A binder for this site has to satisfy a mixed surface: helix, strand and loop lie together, and greasy side chains sit among charges and backbone groups that need hydrogen-bond partners once water is displaced. The target is an AraC-like ligand binding domain-containing protein from Bacteroidota, possibly a single domain of it.

Target sequence: MVRQKSTIPYYTDINTFLASIPSPGRTINPLFYCLRLKKLERPAEIYKPPFKRSFYFFALFVNSGNAQINYGDKTVTNPEAYLVFHSPDLVYSFSHDETLEGYVIYFKSECFSFFKPDLHEEFPFFNRLYTNLFKLDQASFQTLAPHFEDVVASYERSGAESHMEARARLLALFYYMKVFAAERKKITRFATPQCRLPWN

Starting minibinder, 78 residues: MTLREKIEENALEGVKVVKGKPEPILPFNVYDEDGEKEYLVNAHVRQDPEDENPTIDSMEILSATIIDAETLEIVAEL

Structure prediction before any mutation:
């Protein structure tokens, strides 16, 4: 019997992606979701095989433990604390254990339809040519965490009006990221080659 | 190939990647026999962390939640 090779899953809906991982949360807003990632109560190792999304993933993590983030032939191992600016169509896989915590924000480009500038020109850290994973020290995590908390807290307070506040706070956070990155010339950046053939 | 067999094959592929982990959690996608229906699977698996060549017979699916990818409803639990 010839086994059919599976295709890489492509998630176009935030809730479908959330259901494809061990995540209990769902969003009523199809354009936007954010959450605090808390340590798991039991020892665990989670491995998500290669996938891609049509929406953005913006996250701040700490206590990565033995986490691995695989971008084709490049692997980031135990970055400890890190930022991620994943644009649509990036293919990757990951594993992590129970210790990983932080903040996660999912959004579609329509989330910023009120914003006239081109998102990628204004915020080059979403450049599609790079994985945009930035290793942080603990002080940098502590500096950034309150800003992520503000976005998540504003999301949690509300229905539609709170989501507009959260969107506005997220946009403000993107501008802070530009200042933050400019002041920290030593922030480690991982770049990947351009889109590759299936295993190059 | 049955849905159960596809789940076992995908779980085994995940086990081969995370060797040395006794009870990994392995989320993956599978399609039914006709290739028309997609399922999201979250499998919790036990395997021998010292096993260099795991097989379907050498691993145990402790539990698995099977979700309809379109409706997001749980359709089965193993």
């Amino acid at each position: 019997m010839v086994r059919q090779k599976s295709t890489i899953p492509y998630y176009t809906d935030i809730n479908t992606f959330l259901a494809s991982i061990p995540s209990p949360g769902r969003t009523i807003n199809p354009l936007f979701y954010c959450l605090r990632l808390k340590k798991l109560e039991r020892p665990a190792e989670i491995y998500k095989p290669p996938f891609k999304r049509s929406f953005y993933f913006f996250a701040l993590f700490v206590n990565s433990g033995n986490a691995q983030i695989n971008y084709g032939d490049k692997t980031v191992t135990n970055p400890e604390a890190y930022l991620v600016f994943h644009s649509p169509d990036l293919v990757y896989s990951f594993s992590h254990d129970e210790t990983l915590e932080g903040y996660v924000i999912y959004f579609k480009s329509e989330c910023f339809s009120f914003f006239k500038p081109d998102l990628h020109e204004e915020f080059p850290f979403f450049n599609r040519l790079y994985t945009n994973l930035f290793k942080l020290d603990q002080a940098s995590f502590q500096t950034l965490a309150p800003h992520f908390e503000d976005v998540v807290a504003s999301y949690e307070r509300s229905g539609a009006e709170s989501h507009m506040e959260a969107r506005a706070r997220l946009l403000a956070l993107f501008y802070y990221m530009k200042v933050f990155a400019a002041e920290r010339k030593k922030i480690t950046r991982f770049a990947t080659p351009q889109c590759r053939l299936p295993w190059n | 190939m049955t849905l159960r067999e596809k789940i076992e094959e995908n779980a085994l592929e995940g086990v081969k990647v995370v060797k040395g982990k006794p009870e990994p959690i392995l989320p993956f996608n599978v399609y039914d026999e006709d290739g028309e229906k997609e399922y999201l699977v979250n499998a919790h698996v036990r395997q021998d962390p010292e096993d260099e060549n795991p097989t379907i017979d050498s691993m145990e699916i402790l539990s698995a939640t099977i979700i309809d990818a379109e409706t997001l409803e749980i359709v089965a639990e193993l």

All structures and binding changes described here are computed predictions, not observations. Each candidate carries mutations of the binder and is compared with the baseline, the best design so far.

The first candidate combines p.Ile67Met and p.Leu72Thr, and it underperforms the starting design by a wide margin in silico. The binder's Ile67, in its third strand, only grazes target Ala19, while Leu72, in a loop, rests against target Asn15 and Thr16. Threonine offers less nonpolar surface, but the variant cannot be placed reliably on the target, and neither mutation can be singled out.

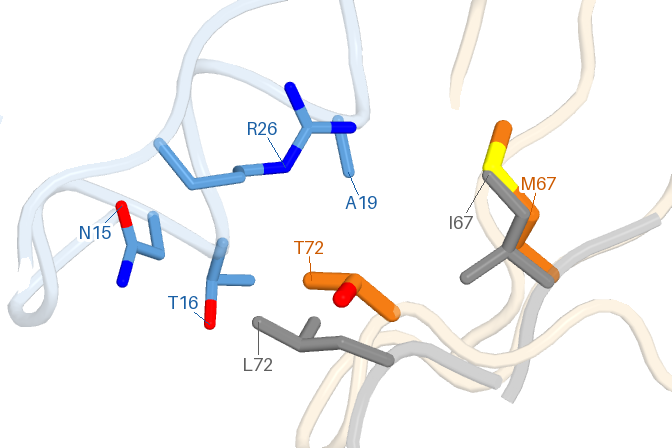
Binder mutations p.Leu72Thr and p.Ile67Met near target Asn15, Thr16 and Ala19, with old side chains gray, new ones orange and target residues blue. These views use one predicted model apiece and draw its polar contacts as dashes; only those that persist from model to model count as bonds in the text.

With p.Pro27Val, the design greatly underperforms in silico. Pro27, in the binder's first strand, nestles against target Pro22, Ile46, Tyr47 and Lys48. Valine branches right beside the backbone and may fit this space poorly, although no dependable complex emerges to confirm that.

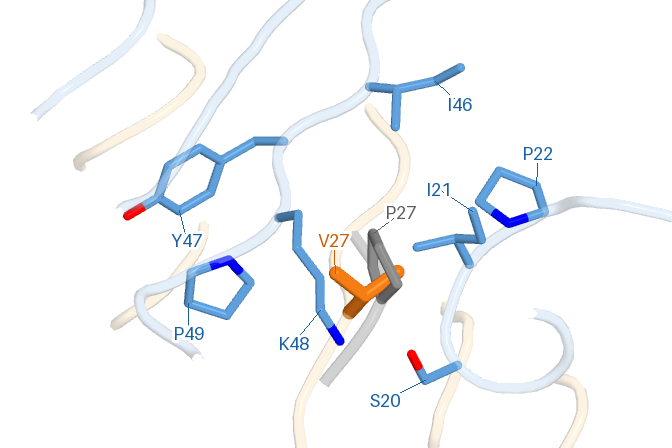
p.Pro27Val, overlaid on the baseline pose, near target Pro22, Ile46, Tyr47 and Lys48.

The mutation p.Asn42Leu also underperforms heavily in silico. Asn42, in the binder's second strand, hydrogen-bonds to the backbone of target Ala19. Leucine cannot make that bond and, with its binding mode unresolved, shows nothing gained in exchange.

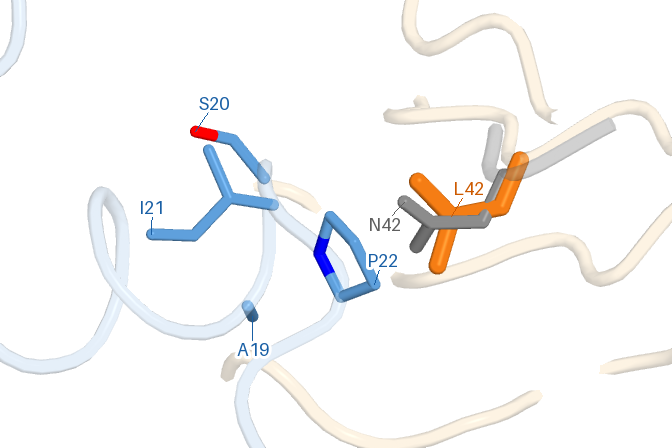
p.Asn42Leu, overlaid on the baseline pose, beside target Ala19 to Pro22.

Pairing p.Glu9Asp with p.Leu72Phe gives a candidate that underperforms sharply in silico. Binder Glu9, in the first helix, has no lasting target contact. Suspicion falls on the rigid ring introduced beside target Asn15 and Thr16, but aspartate could also weaken the binder's helix, and the complex is too uncertain to decide.

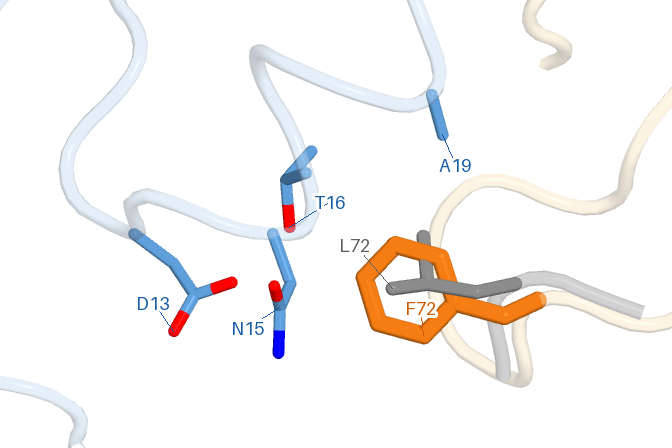
p.Leu72Phe, overlaid on the baseline pose, near target Asn15 and Thr16.

Next come p.Phe28Ile and p.Leu72Ala, which together underperform by far in silico. Phe28, in the binder's first strand, merely brushes target Pro49, while alanine removes most of the side chain that meets Asn15 and Thr16. No reliable placement results, and either change could be responsible.

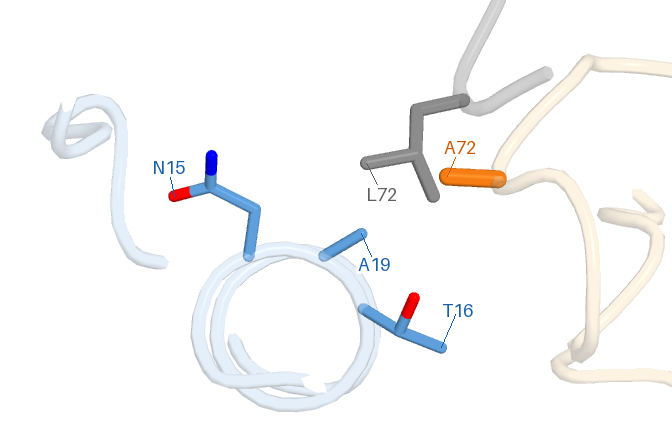
p.Leu72Ala near target Asn15, Thr16 and Ala19.

A candidate bearing p.Pro24Met and p.Leu72Ile markedly underperforms in silico. Binder Pro24, in the first strand, has only marginal contact with target Glu45. Isoleucine keeps leucine's size but moves its branch, so shape may matter at position 72, though the accompanying mutation and uncertain pose leave this open.

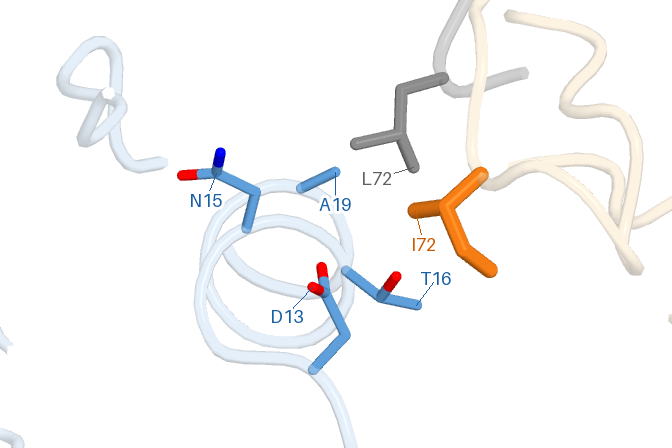
p.Leu72Ile, overlaid on the baseline pose, near target Asn15 and Thr16.

The combination p.Gly14Leu, p.Val17Phe and p.Glu38Asp underperforms severely in silico. In the binder's first helix, Val17 leans on target Tyr47 and Gly14 just reaches it; Glu38, in the second strand, makes no steady contact. Enlarging both helix residues may crowd the tyrosine, but the model yields no trustworthy arrangement.

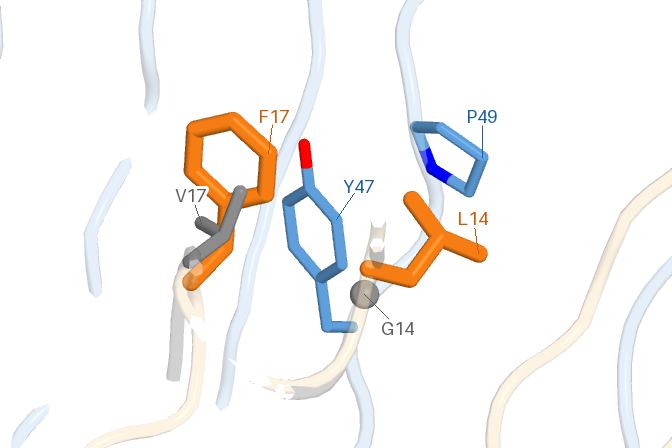
p.Val17Phe and p.Gly14Leu, overlaid on the baseline pose, near target Tyr47 and Pro49.

Introducing p.Leu26Trp with p.Pro27Phe makes the design underperform drastically in silico. Both original first-strand residues touch target Tyr47, and Pro27 also meets Pro22, Ile46 and Lys48. Adjacent aromatic rings may be too bulky here, and the variant finds no convincing position.

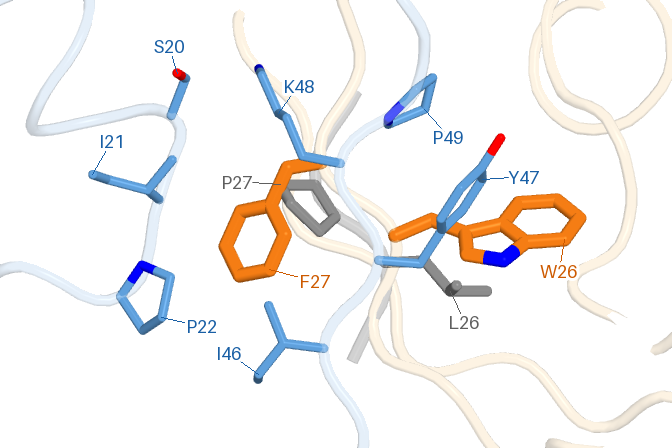
p.Pro27Phe and p.Leu26Trp near target Pro22, Ile46, Tyr47 and Lys48.

On its own, p.Leu72Lys underperforms greatly in silico. A flexible, charged side chain replaces the leucine against target Asn15 and Thr16, and the pose becomes uncertain. Although those neighbours are polar, the binder seems to benefit from compact nonpolar contact with them.

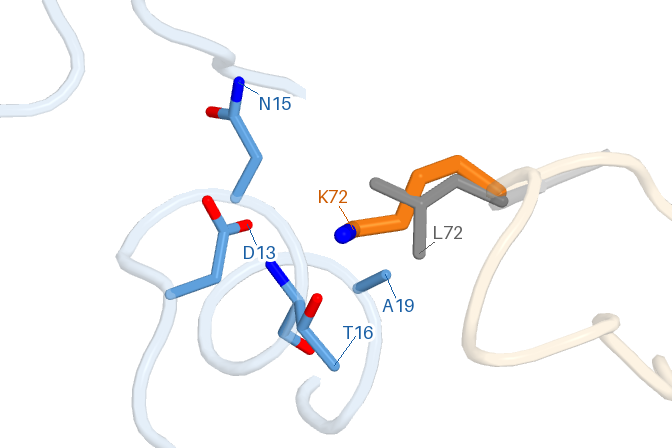
p.Leu72Lys, overlaid on the baseline pose, near target Asp13, Asn15 and Thr16.

For p.Leu26Pro with p.Leu40Glu, the result is again to underperform by a large margin in silico. Binder Leu26 lies against target Tyr47, and Leu40, in the second strand, covers target Ala19 and Ser20. Proline could distort the first strand, and glutamate could be costly to bury. Without a credible complex, either explanation is possible.

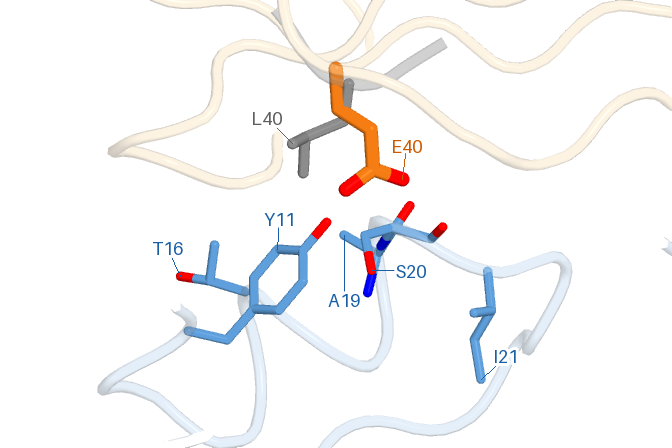
p.Leu40Glu, overlaid on the baseline pose, near target Ala19 and Ser20.

The single mutation p.Leu72Tyr strongly underperforms in silico. Tyrosine brings a broad ring to the contact with target Asn15 and Thr16, and cannot be modelled there with confidence. The variants at this position collectively suggest a preference for leucine's size and shape, although only lysine and tyrosine are tested alone.

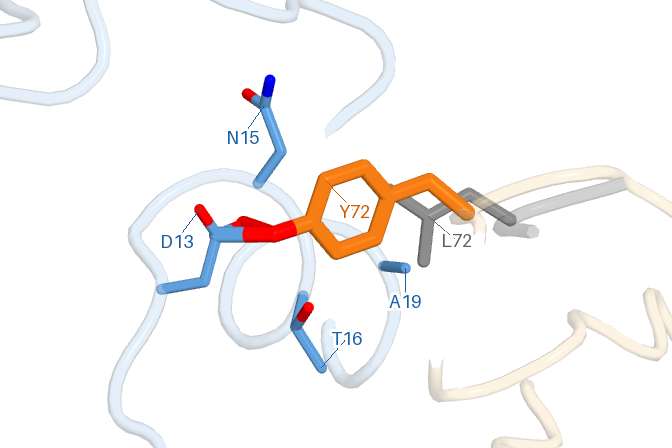
p.Leu72Tyr near target Asp13, Asn15, Thr16 and Ala19.

Together, p.Pro24Ile, p.Pro27Ala and p.Asn42Ile outperform the baseline by a wide margin in silico. Ile24, like the proline, only skims target Glu45. Ala27 gives up proline's broad packing but forms a backbone hydrogen bond with target Tyr47, plausibly because alanine has the amide hydrogen that proline lacks. Ile42 trades the bond to target Ala19 for nonpolar contact with Ile21 and Pro22. Meanwhile binder Lys21, in a loop, loses its packing against target Glu45, reaches Ala44 and Asp97, and forms a salt bridge with Glu98.

Valine also has an amide hydrogen, and leucine is also nonpolar, yet both fare poorly alone at positions 27 and 42 respectively. Shape or the combination presumably matters, so no single mutation earns the credit. All three enter the new baseline.

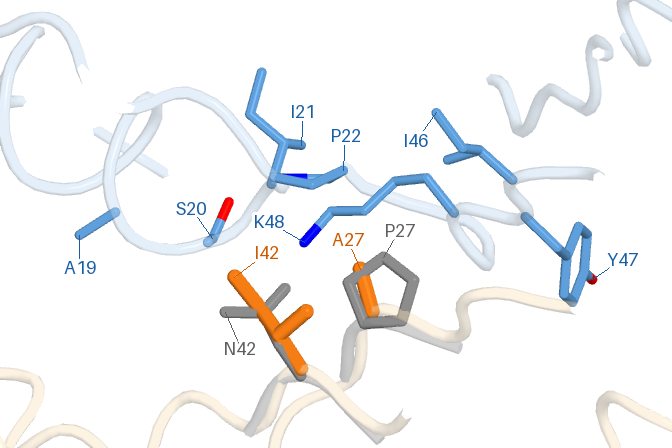
p.Pro27Ala and p.Asn42Ile near target Ala19, Ile21, Pro22 and Tyr47.

Adding p.Tyr31Leu and p.Gly35Trp roughly matches the baseline in silico. Neither original binder residue holds a steady target contact. Leu31, in the first strand, only brushes target Gln4, and Trp35, in a loop, finds no lasting partner, so neither appears to add useful packing. They are not retained.

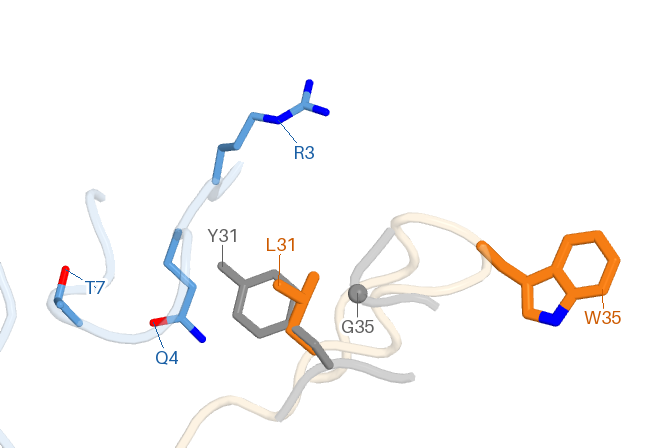
p.Tyr31Leu and p.Gly35Trp with target Arg3, Gln4 and Thr7.

With p.Leu26Glu, the candidate underperforms dramatically in silico. A carboxylate replaces the leucine lying against target Tyr47, and the placement becomes unreliable. This isolated change suggests that the ring needs a nonpolar neighbour, and the earlier tryptophan and proline candidates hint that not just any will do.

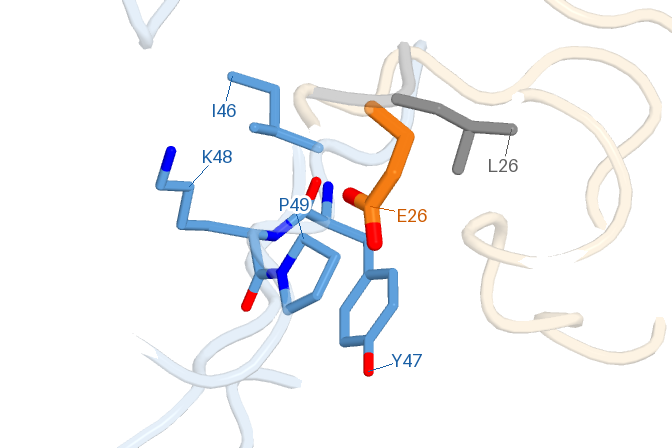
p.Leu26Glu, overlaid on the baseline pose, near target Ile46 to Pro49.

The mutation p.Ile42His clearly outperforms the baseline in silico. Histidine keeps isoleucine's contacts with target Ile21 and Pro22 and adds hydrogen bonds to the backbone of Ala19 and Ile21. Its polar ring seems to unite the hydrogen bonding of asparagine with the packing of isoleucine. Binder Ala27 also gains contact with target Ile21. The gain comes despite a lost salt bridge between binder Glu23 and target Arg42, and lost packing of binder Lys21 and Ile25 against target Ala44 and Pro22 respectively. His42 is carried forward.

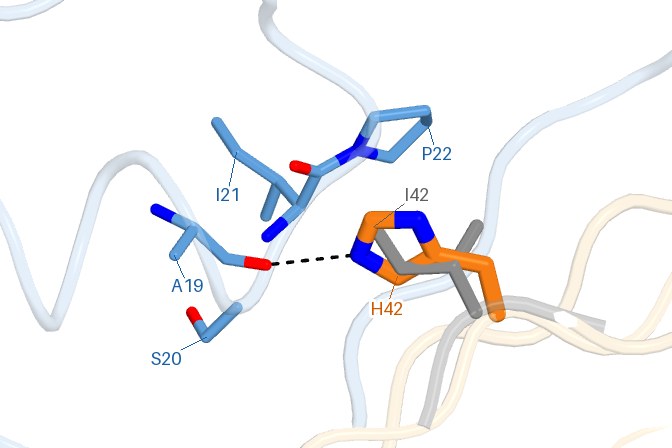
p.Ile42His beside target Ala19, Ser20, Ile21 and Pro22.

A candidate with p.Ala27Leu and p.Gln47Arg plainly outperforms this baseline in silico. Leu27 preserves the backbone bond to target Tyr47 and extends alanine's packing from Ile21 to Pro22, Ile46, Tyr47 and Lys48. Branching farther out than valine and slimmer than phenylalanine, it may fill this space better. Binder Arg47, in a loop, just reaches target Glu45, where glutamine had no steady contact. Leucine is the likelier contributor, but is not tested alone.

Nearby, binder His42 gains target Ser20 while losing Pro22 and its bond to Ile21; binder Val18 gains Ser95, and Lys21 regains Ala44. Both mutations join the baseline.

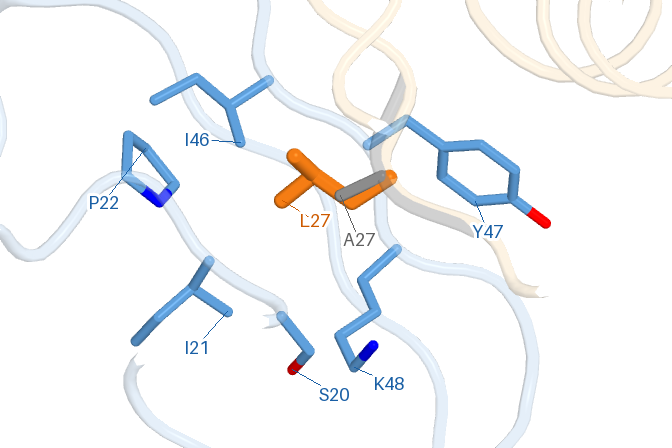
p.Ala27Leu among target Ile21, Pro22, Ile46, Tyr47 and Lys48.

Combining p.Val18Tyr, p.Ile24Asn and p.Asn29Tyr produces a design that underperforms steeply in silico. In the baseline, the binder's loop residue Val18 meets target Glu45, Tyr47 and Ser95, and Ile24 now rests on Glu45. Asn29, in the first strand, contacts target Pro9 and hydrogen-bonds to Tyr11. Added bulk or lost packing could each be harmful, but the unresolved complex cannot distinguish them.

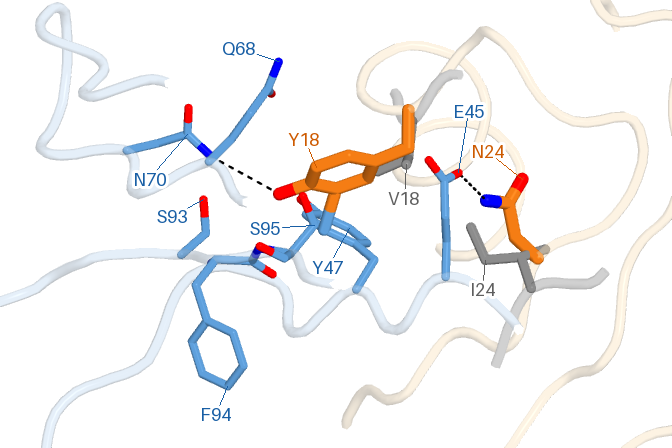
p.Val18Tyr and p.Ile24Asn near target Glu45, Tyr47 and Ser95.

The mutation p.Lys19Gln performs about level with the baseline in silico. Either residue in this binder loop only grazes target Glu45. Binder Lys21 gains a backbone hydrogen bond and Arg47 a salt bridge to that glutamate, while Val18 loses contact with it and Leu27 loses packing against target Tyr47. These shifts may cancel, and lysine stays.

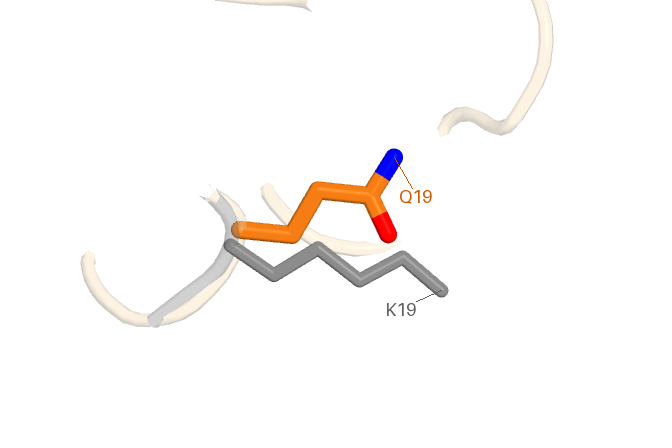
p.Lys19Gln, with no target residue close enough to be drawn.

The best design overall therefore carries p.Pro24Ile, p.Pro27Leu, p.Asn42His and p.Gln47Arg. It far outperforms the start in silico, and its interface is predicted with confidence.

Final sequence: MTLREKIEENALEGVKVVKGKPEIILLFNVYDEDGEKEYLVHAHVRRDPEDENPTIDSMEILSATIIDAETLEIVAEL

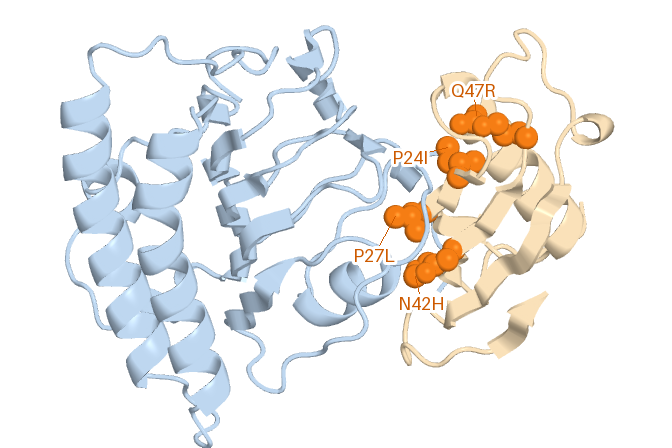
The final complex, with the target pale blue, the binder pale orange and side chains that differ from the start as orange spheres.

The predictions favor a binder that pairs its first strand with the target's, through backbone hydrogen bonds from Glu23, Ile25 and Leu27 to target Glu45 and Tyr47. Aliphatic side chains at binder positions 17, 18, 26 and 27 surround that tyrosine, with Leu27 also reaching target Ile21, Pro22 and Ile46. Along the target's helix, the favored residues are leucines at binder positions 40 and 72, and histidine at 42, which can both pack and hydrogen-bond to backbone. Binder Lys21 supplies a salt bridge to target Glu98, and Asn29 a hydrogen bond to target Tyr11.

The predictions disfavor charge at binder positions 26 and 72, tyrosine at 72 and, in the starting context, valine at 27 or leucine at 42. Aromatic bulk around target Tyr47 also looks unfavorable, though that evidence comes only from combined mutations.